The target is the bacterial Immunity protein 70.

Target sequence: MAVGFKVGFLWYQIGSGDFLHCFFSTVAVNLENNSWGSRFPLIMNQLYQGSLESENVSKALIELNTIKEELRKISPNKVIWDIDDIKKLPPWGDNISKDITDLSNYFVTSDGEDFLTLFKHALEKSQELGLPIEIESL

Starting antibody Fv, numbered sequentially along each chain: VH: QVQLVQSGAEVKKPGASVKVSCKAFGYNFTTYNMHWVRQAPGQGLEWVGWIIPNNGETNYAQKFQGRVTMTRDTSISTAYMELSRLRSDDTAVYYCARQRPFPPSFDIWGQGTMVTVSS VL: DIQMTQSPSSVSASVGDRVTIACRASESVSKKLNWYQQRPGKAPQLLIYAASYLESGVPSRFSGSGSGTDFTLTINSLQPEDFATYYCQQSRSQRRTFGGGTKLEIK

Backbone model:
Amino acid sequence: MAVGFKVGFLWYQIGSGDFLHCFFSTVAVNLENNSWGSRFPLIMNQLYQGSLESENVSKALIELNTIKEELRKISPNKVIWDIDDIKKLPPWGDNISKDITDLSNYFVTSDGEDFLTLFKHALEKSQELGLPIEIESL
Amino acid sequence: QVQLVQSGAEVKKPGASVKVSCKAFGYNFTTYNMHWVRQAPGQGLEWVGWIIPNNGETNYAQKFQGRVTMTRDTSISTAYMELSRLRSDDTAVYYCARQRPFPPSFDIWGQGTMVTVSS
Amino acid sequence: DIQMTQSPSSVSASVGDRVTIACRASESVSKKLNWYQQRPGKAPQLLIYAASYLESGVPSRFSGSGSGTDFTLTINSLQPEDFATYYCQQSRSQRRTFGGGTKLEIK
């Protein structure tokens, strides 16, 4: 299942649904102590459920920046593929590029973009256009 | 084993209240939103509302606003739905259902709780 | 709230038949549309999510299609265990809504 961020007619390609769930599982385990949405409710609850209204985007950008800064301090081997099966490894195992130094640059979209940079751009566009940002499947 | 187990059947008089419980097993209760759905005898499914177990935030269908209260106790992984000022057309099976975060869908359902409202 | 209209309300078919059930939304729900199967006396079970993806363990004779306002569920070789009621449900808005259901009766 391919997923992306949608803002009006704009599409921001992410990758597979499993890849996206990996990102959210990693945040929940490493930054929220398995208490889903306890620190980042706009991103973890509202957006991941499918949409975030544009008036909440400035707060979501603060959440995302905090996520990025804290993930920068965490080793790639702390990635969580699936919060409901924490012993399951990503399909690529530990075979990752030397350019990946921490969890803030671990996530790369199917188009080769830095995921957190893409995420920030999609949120900024939602704010600019006054339109909700959604996570959607093709 | 992932499952939702609900409290037993209730028989109530008009004007009373009922509180149905839904206990979660085999998963992290705060990861998934909880929904309540009812079904009157011979009728279709009707969405009642949801609760976010982590923070207690709720959203109710318009027709239940002011009569339904959804709560949870995270220490025992249990969600509750209380419906007040019962009337005969509240007779239904009440289900709890877990919502998978993405794609949002009700992937695990409780067994249902029959609530009968009769004089 | 987004209204979901299912048709037909009931259908009678034979084992081996192809059955198509329609669901229409009052406004676009994109692909945020789920299908549930409910056998008599049982809780509903998730059948299809995101319009077209089969839940784990669902036979390949089931398929879903559509986007926006018009969706279909197809059963491509009706089996006796498919006797059930089928519901569509939108997940685009925070307030979820279900279609009225389609009761499938085996001749």

All structures and binding outcomes described here are computed predictions, and none has been measured.

The first candidate carries heavy F102->Y in CDR-H3 and is inferior by the score to the starting design. The phenylalanine sits against target M1, V3, Y48 and I135, a largely hydrophobic group. With tyrosine, the antibody cannot be placed on the target with confidence. The added hydroxyl may be too polar or take up too much room among these side chains. The starting design remains the baseline.

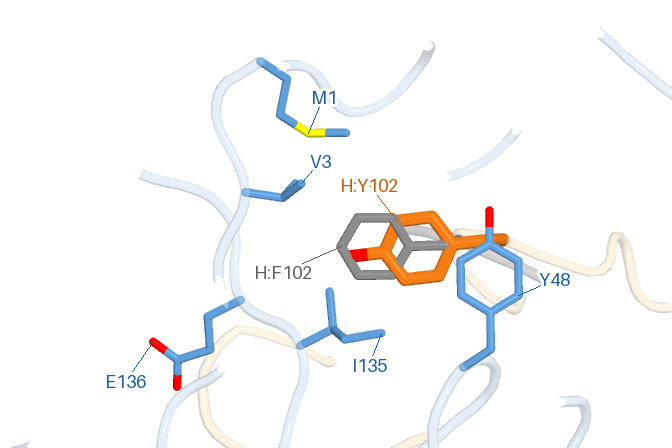
Heavy F102->Y is shown with the old side chain in gray, the new one in orange, and target M1, V3, Y48, I135 and E136 in blue. Throughout, dashed lines are the polar contacts of just the one model drawn; the text counts only contacts that most of the models share.

Heavy N54->L, in CDR-H2, is predicted to diminish binding. The asparagine rests against target S38, whereas the leucine version yields no reliable complex to inspect. A purely hydrophobic side chain is plausibly a poor match for this polar loop of the target. The edit is dropped.

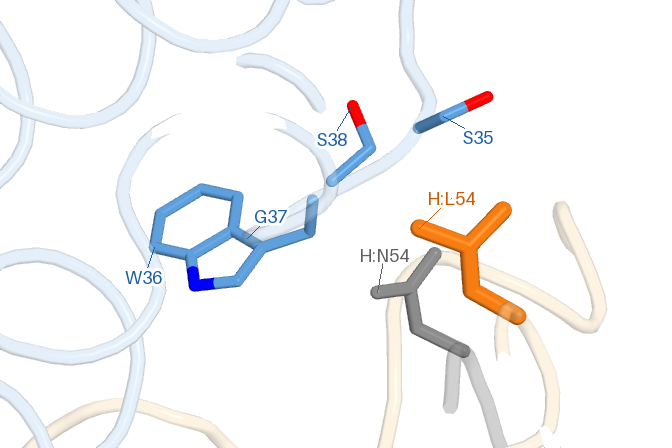
Heavy N54->L is shown beside target S35, W36, G37 and S38.

Light Y53->R, in CDR-L2, is far inferior by the score. The tyrosine touches both ends of the target chain, lying against M1 and hydrogen bonding to the backbone of L138. With arginine, the binding arrangement becomes uncertain. Arginine can also donate hydrogen bonds, but its flexible, charged side chain probably cannot replace a flat ring against methionine. The baseline keeps its tyrosine.

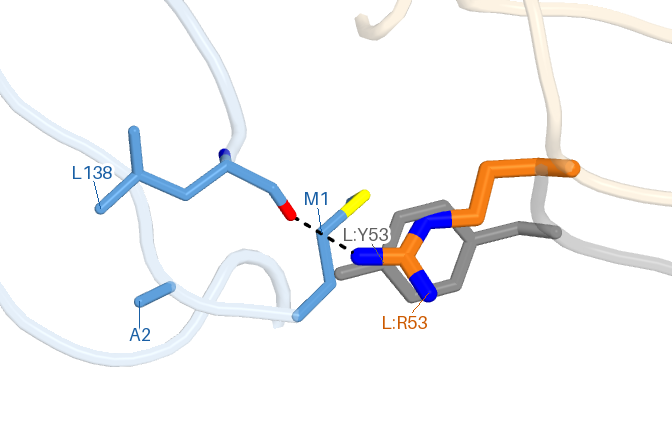
Light Y53->R appears with target M1, A2 and L138.

Heavy P104->L, in CDR-H3, leaves predicted binding about the same. Leucine contacts target Q49 just as proline does. Elsewhere, heavy N28 loses its hydrogen bond to the backbone of target N34 and forms one through its own backbone to target D84, while light Y53 gains packing against target L138. These shifts bring no net advantage, and the edit is not kept.

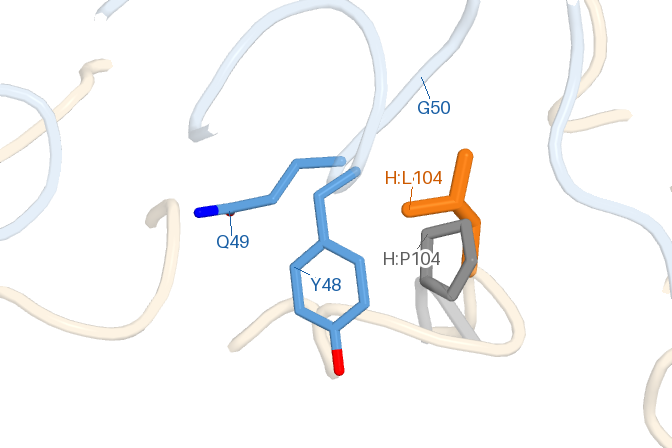
Heavy P104->L is drawn next to target Y48, Q49 and G50.

The next candidate combines edits in CDR-H1 and CDR-H2, heavy N33->W/N54->Q, and is predicted to boost binding. At heavy 33, a hydrogen bond to target Q49 gives way to tryptophan packing against both N45 and Q49. At heavy 54, glutamine keeps the contact with target S38 and also reaches S35. The broad ring and the longer polar side chain may each cover more of the target, but their contributions cannot be separated here. Both edits enter the baseline.

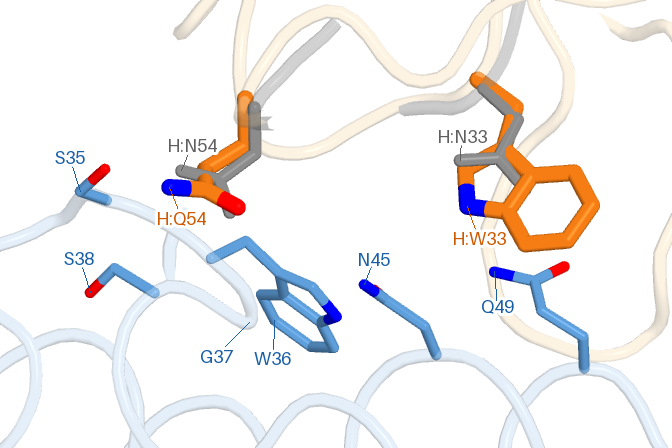
Heavy N33->W/N54->Q is shown with target S35, W36, G37, S38, N45 and Q49.

Heavy W33->N/F102->E is predicted to diminish binding sharply. It removes the tryptophan that covers target N45 and Q49 along with the phenylalanine among target M1, V3, Y48 and I135, and no dependable pose emerges. Burying a carboxylate in hydrophobic surroundings is usually costly, so the glutamate is a reasonable suspect, although the reversion at heavy 33 may share the blame. Neither edit is carried forward.

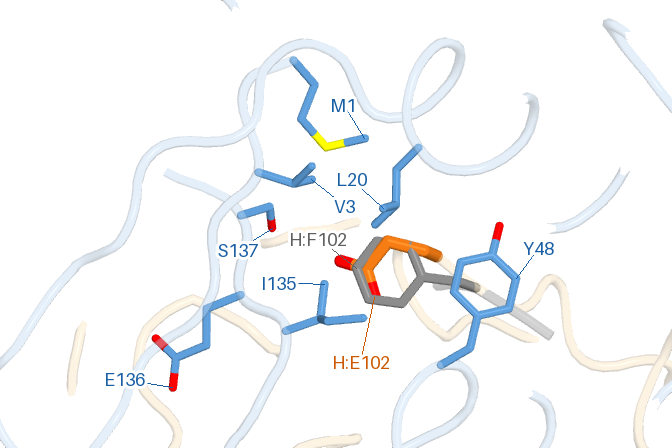
Heavy F102->E is shown among target M1, V3, L20, Y48, I135, E136 and S137.

Light R92->I, in CDR-L3, is level with the baseline by the score. Arginine forms a salt bridge with target E134, while isoleucine makes no consistent contact with the target. The bridge therefore seems to add little, as often happens when water competes for both charges. Arginine stays.

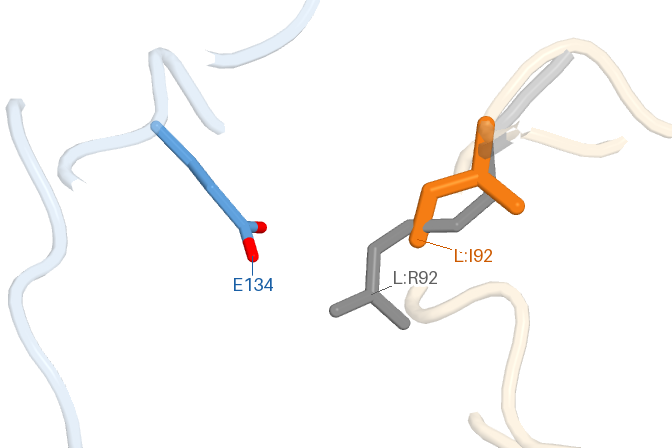
Light R92->I is drawn with target E134.

Light K32->R, in CDR-L1, is superior by the score. In the baseline, lysine hydrogen bonds to the backbone of target I135. Arginine keeps that bond, adds one to the backbone of target G50 and packs against that glycine, while heavy P104 loses its contact with target Q49. Since the charge is unchanged, the gain likely comes from the wide guanidinium group, which can donate hydrogen bonds to separate stretches of backbone at once. This candidate becomes the baseline.

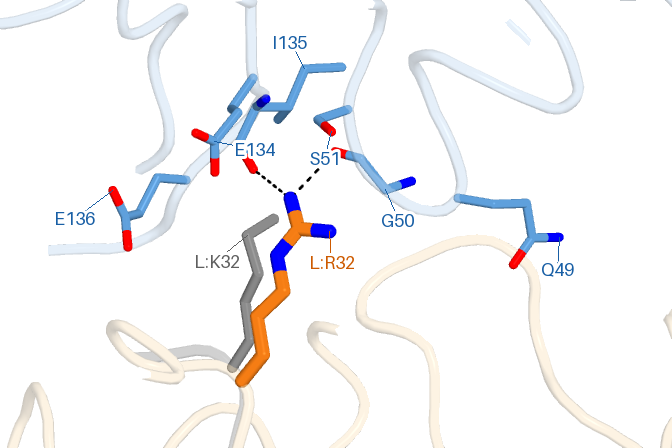
Light K32->R appears with target Q49, G50, S51, E134, I135 and E136.

With heavy Q54->S, the design is inferior by the score. Glutamine lies against target S35 and S38. Serine instead touches target W36 and hydrogen bonds to its backbone, which apparently does not make up for the contacts surrendered. Together with the earlier leucine result, this suggests that the position benefits from both reach and polarity. Glutamine is retained.

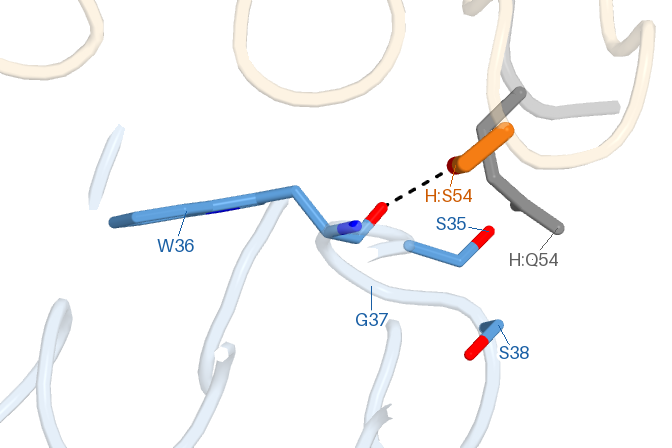
Heavy Q54->S is shown alongside target S35, W36, G37 and S38.

Heavy P101->H, in CDR-H3, is predicted to boost binding. Proline packs against target W36, Y48 and Q49, but its side chain cannot form hydrogen bonds. Histidine preserves the packing with W36 and Y48 and hydrogen bonds to W36 and Q49, so a ring with polar nitrogens seems to suit this mix of aromatic and amide groups. Other contacts adjust too: heavy F102 trades target V3 for G50, and heavy T30 loses a hydrogen bond to the backbone of target N34. The histidine joins the baseline.

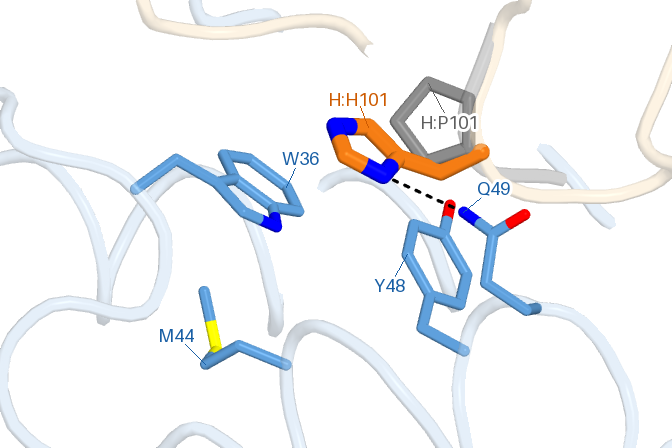
Heavy P101->H is drawn among target W36, M44, Y48 and Q49.

Heavy T31->V, in CDR-H1, makes no appreciable difference to predicted binding. The two side chains have nearly the same shape, and both lean on target W36 and I83. Shape probably matters more here than the threonine hydroxyl does. The baseline is unchanged.

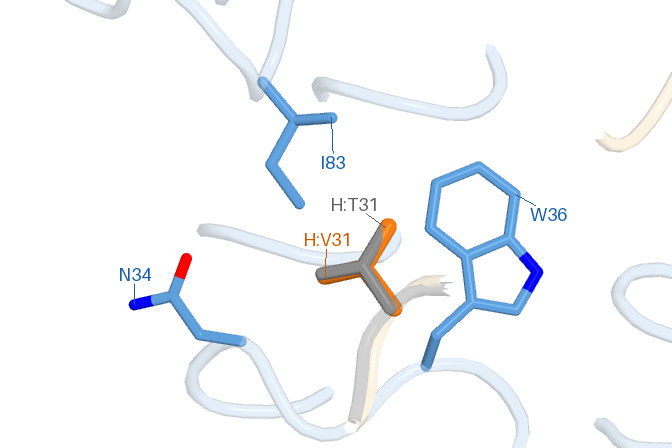
Heavy T31->V appears beside target N34, W36 and I83.

The candidate with heavy P104->G is superior by the score. Proline touches target Q49 in the current baseline, whereas glycine has no lasting target contact. The new contacts appear on the other antibody chain, where light K31 meets target L138 and the framework residue light Y49 meets target M1. Local contacts do not explain the gain. Because leucine at this position was neutral in an earlier background, one possibility is that glycine's small size or backbone freedom lets CDR-H3 and the light chain settle differently. The edit is adopted.

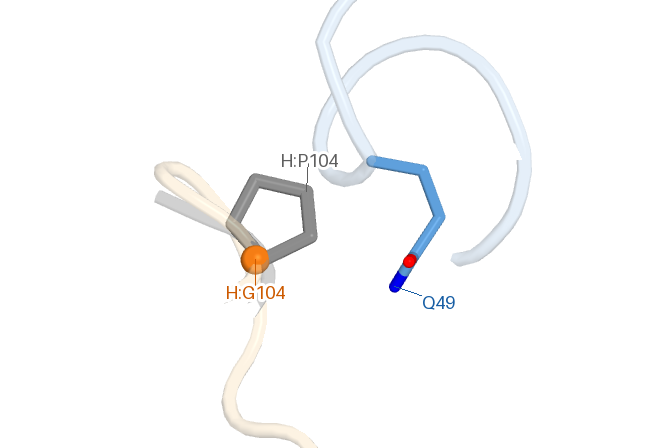
Heavy P104->G is shown with target Q49.

Light S30->Y, in CDR-L1, is about equal to the baseline by the score. Serine hydrogen bonds to target E136, while tyrosine lies against E134 and E136. The added packing may roughly offset the lost bond. Serine remains in place.

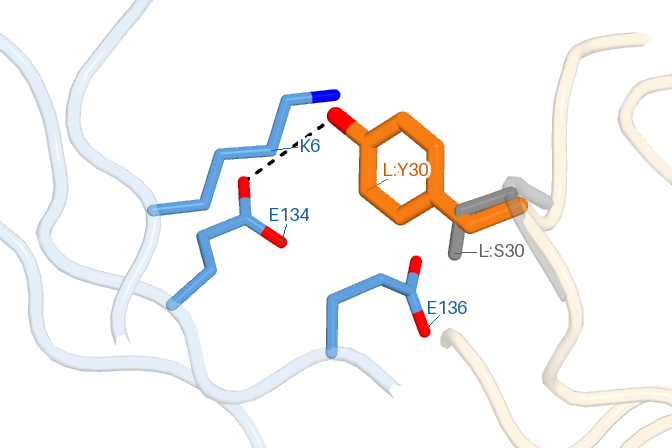
Light S30->Y is drawn near target K6, E134 and E136.

Light S30->R leaves predicted binding essentially unchanged. In place of the serine hydrogen bond, arginine packs against target E136 and forms a salt bridge with E134, but it also approaches the positive charge of target K6. Attraction and repulsion may cancel, or this position may simply contribute little. The edit is set aside.

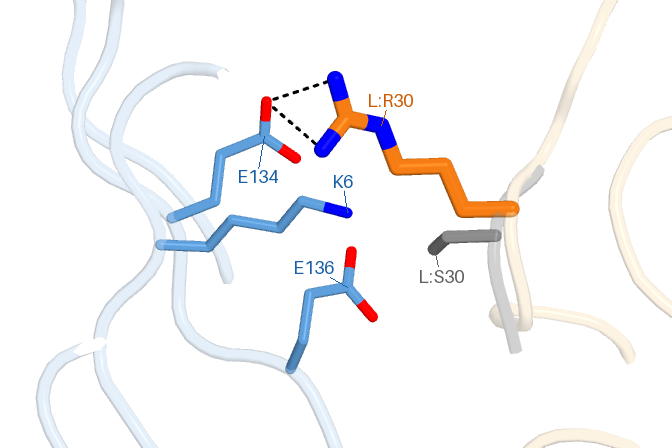
Light S30->R appears with target K6, E134 and E136.

Light R92->S is on a par with the baseline by the score. The salt bridge to target E134 disappears, and serine finds no stable partner on the target. This agrees with the isoleucine result and strengthens the inference that the bridge is dispensable. The baseline stands.

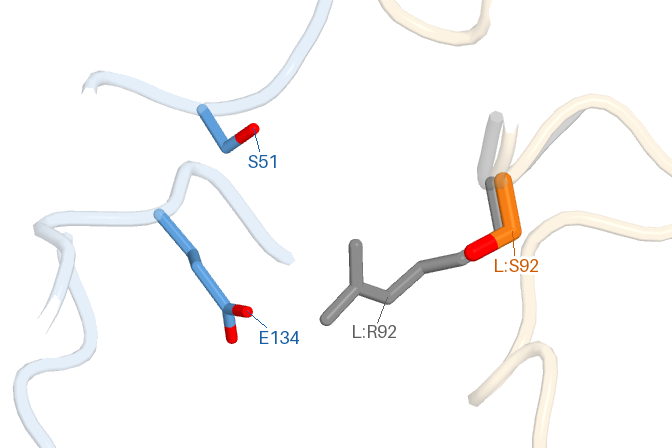
Light R92->S is shown next to target S51 and E134.

The best design overall carries heavy N33->W/N54->Q/P101->H/P104->G and light K32->R. It is far superior to the starting design by the score, and its interface is predicted with confidence.

Final sequence: VH: QVQLVQSGAEVKKPGASVKVSCKAFGYNFTTYWMHWVRQAPGQGLEWVGWIIPQNGETNYAQKFQGRVTMTRDTSISTAYMELSRLRSDDTAVYYCARQRHFPGSFDIWGQGTMVTVSS VL: DIQMTQSPSSVSASVGDRVTIACRASESVSKRLNWYQQRPGKAPQLLIYAASYLESGVPSRFSGSGSGTDFTLTINSLQPEDFATYYCQQSRSQRRTFGGGTKLEIK

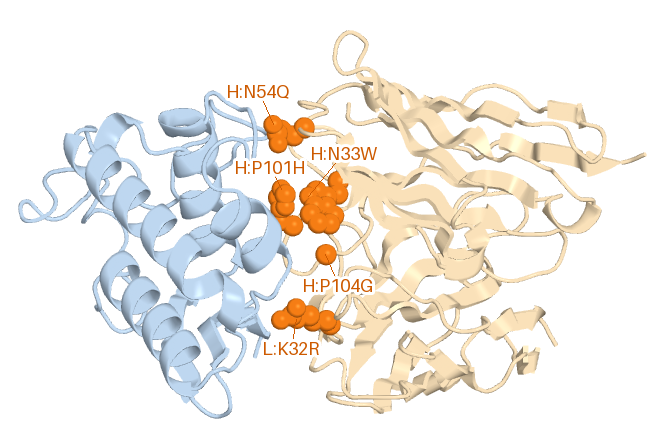
The whole final complex is shown with the target in pale blue, the antibody in pale orange, and the side chains that differ from the start as orange spheres.

Against this target, the predictions favor an interface built around aromatic side chains. Heavy 102 is best left as phenylalanine, which in the final model packs against target M1, Y48, I135 and E136 and shares a backbone hydrogen bond with Y48. Light Y53 appears important for spanning target M1 and L138. At heavy 101, histidine is favored for packing against target W36 and Y48 while hydrogen bonding to Q49.

Around this center, the predictions favor tryptophan at heavy 33 over target N45 and Q49, though it was introduced only as part of a pair, and a long polar side chain such as glutamine at heavy 54 beside target S35 and S38. Arginine suits light 32, where it links the backbones of target G50 and I135 and, in the final model, forms salt bridges with E134 and E136. Glycine is preferred at heavy 104 despite making no steady contact itself.

Heavy 31, light 30 and light 92 tolerate the edits tried without any predicted gain in binding, so a salt bridge to target E134 from either of those light positions seems to offer little. The predictions argue against a hydroxyl, and probably a negative charge, at heavy 102, against arginine at light 53, and against leucine or serine at heavy 54.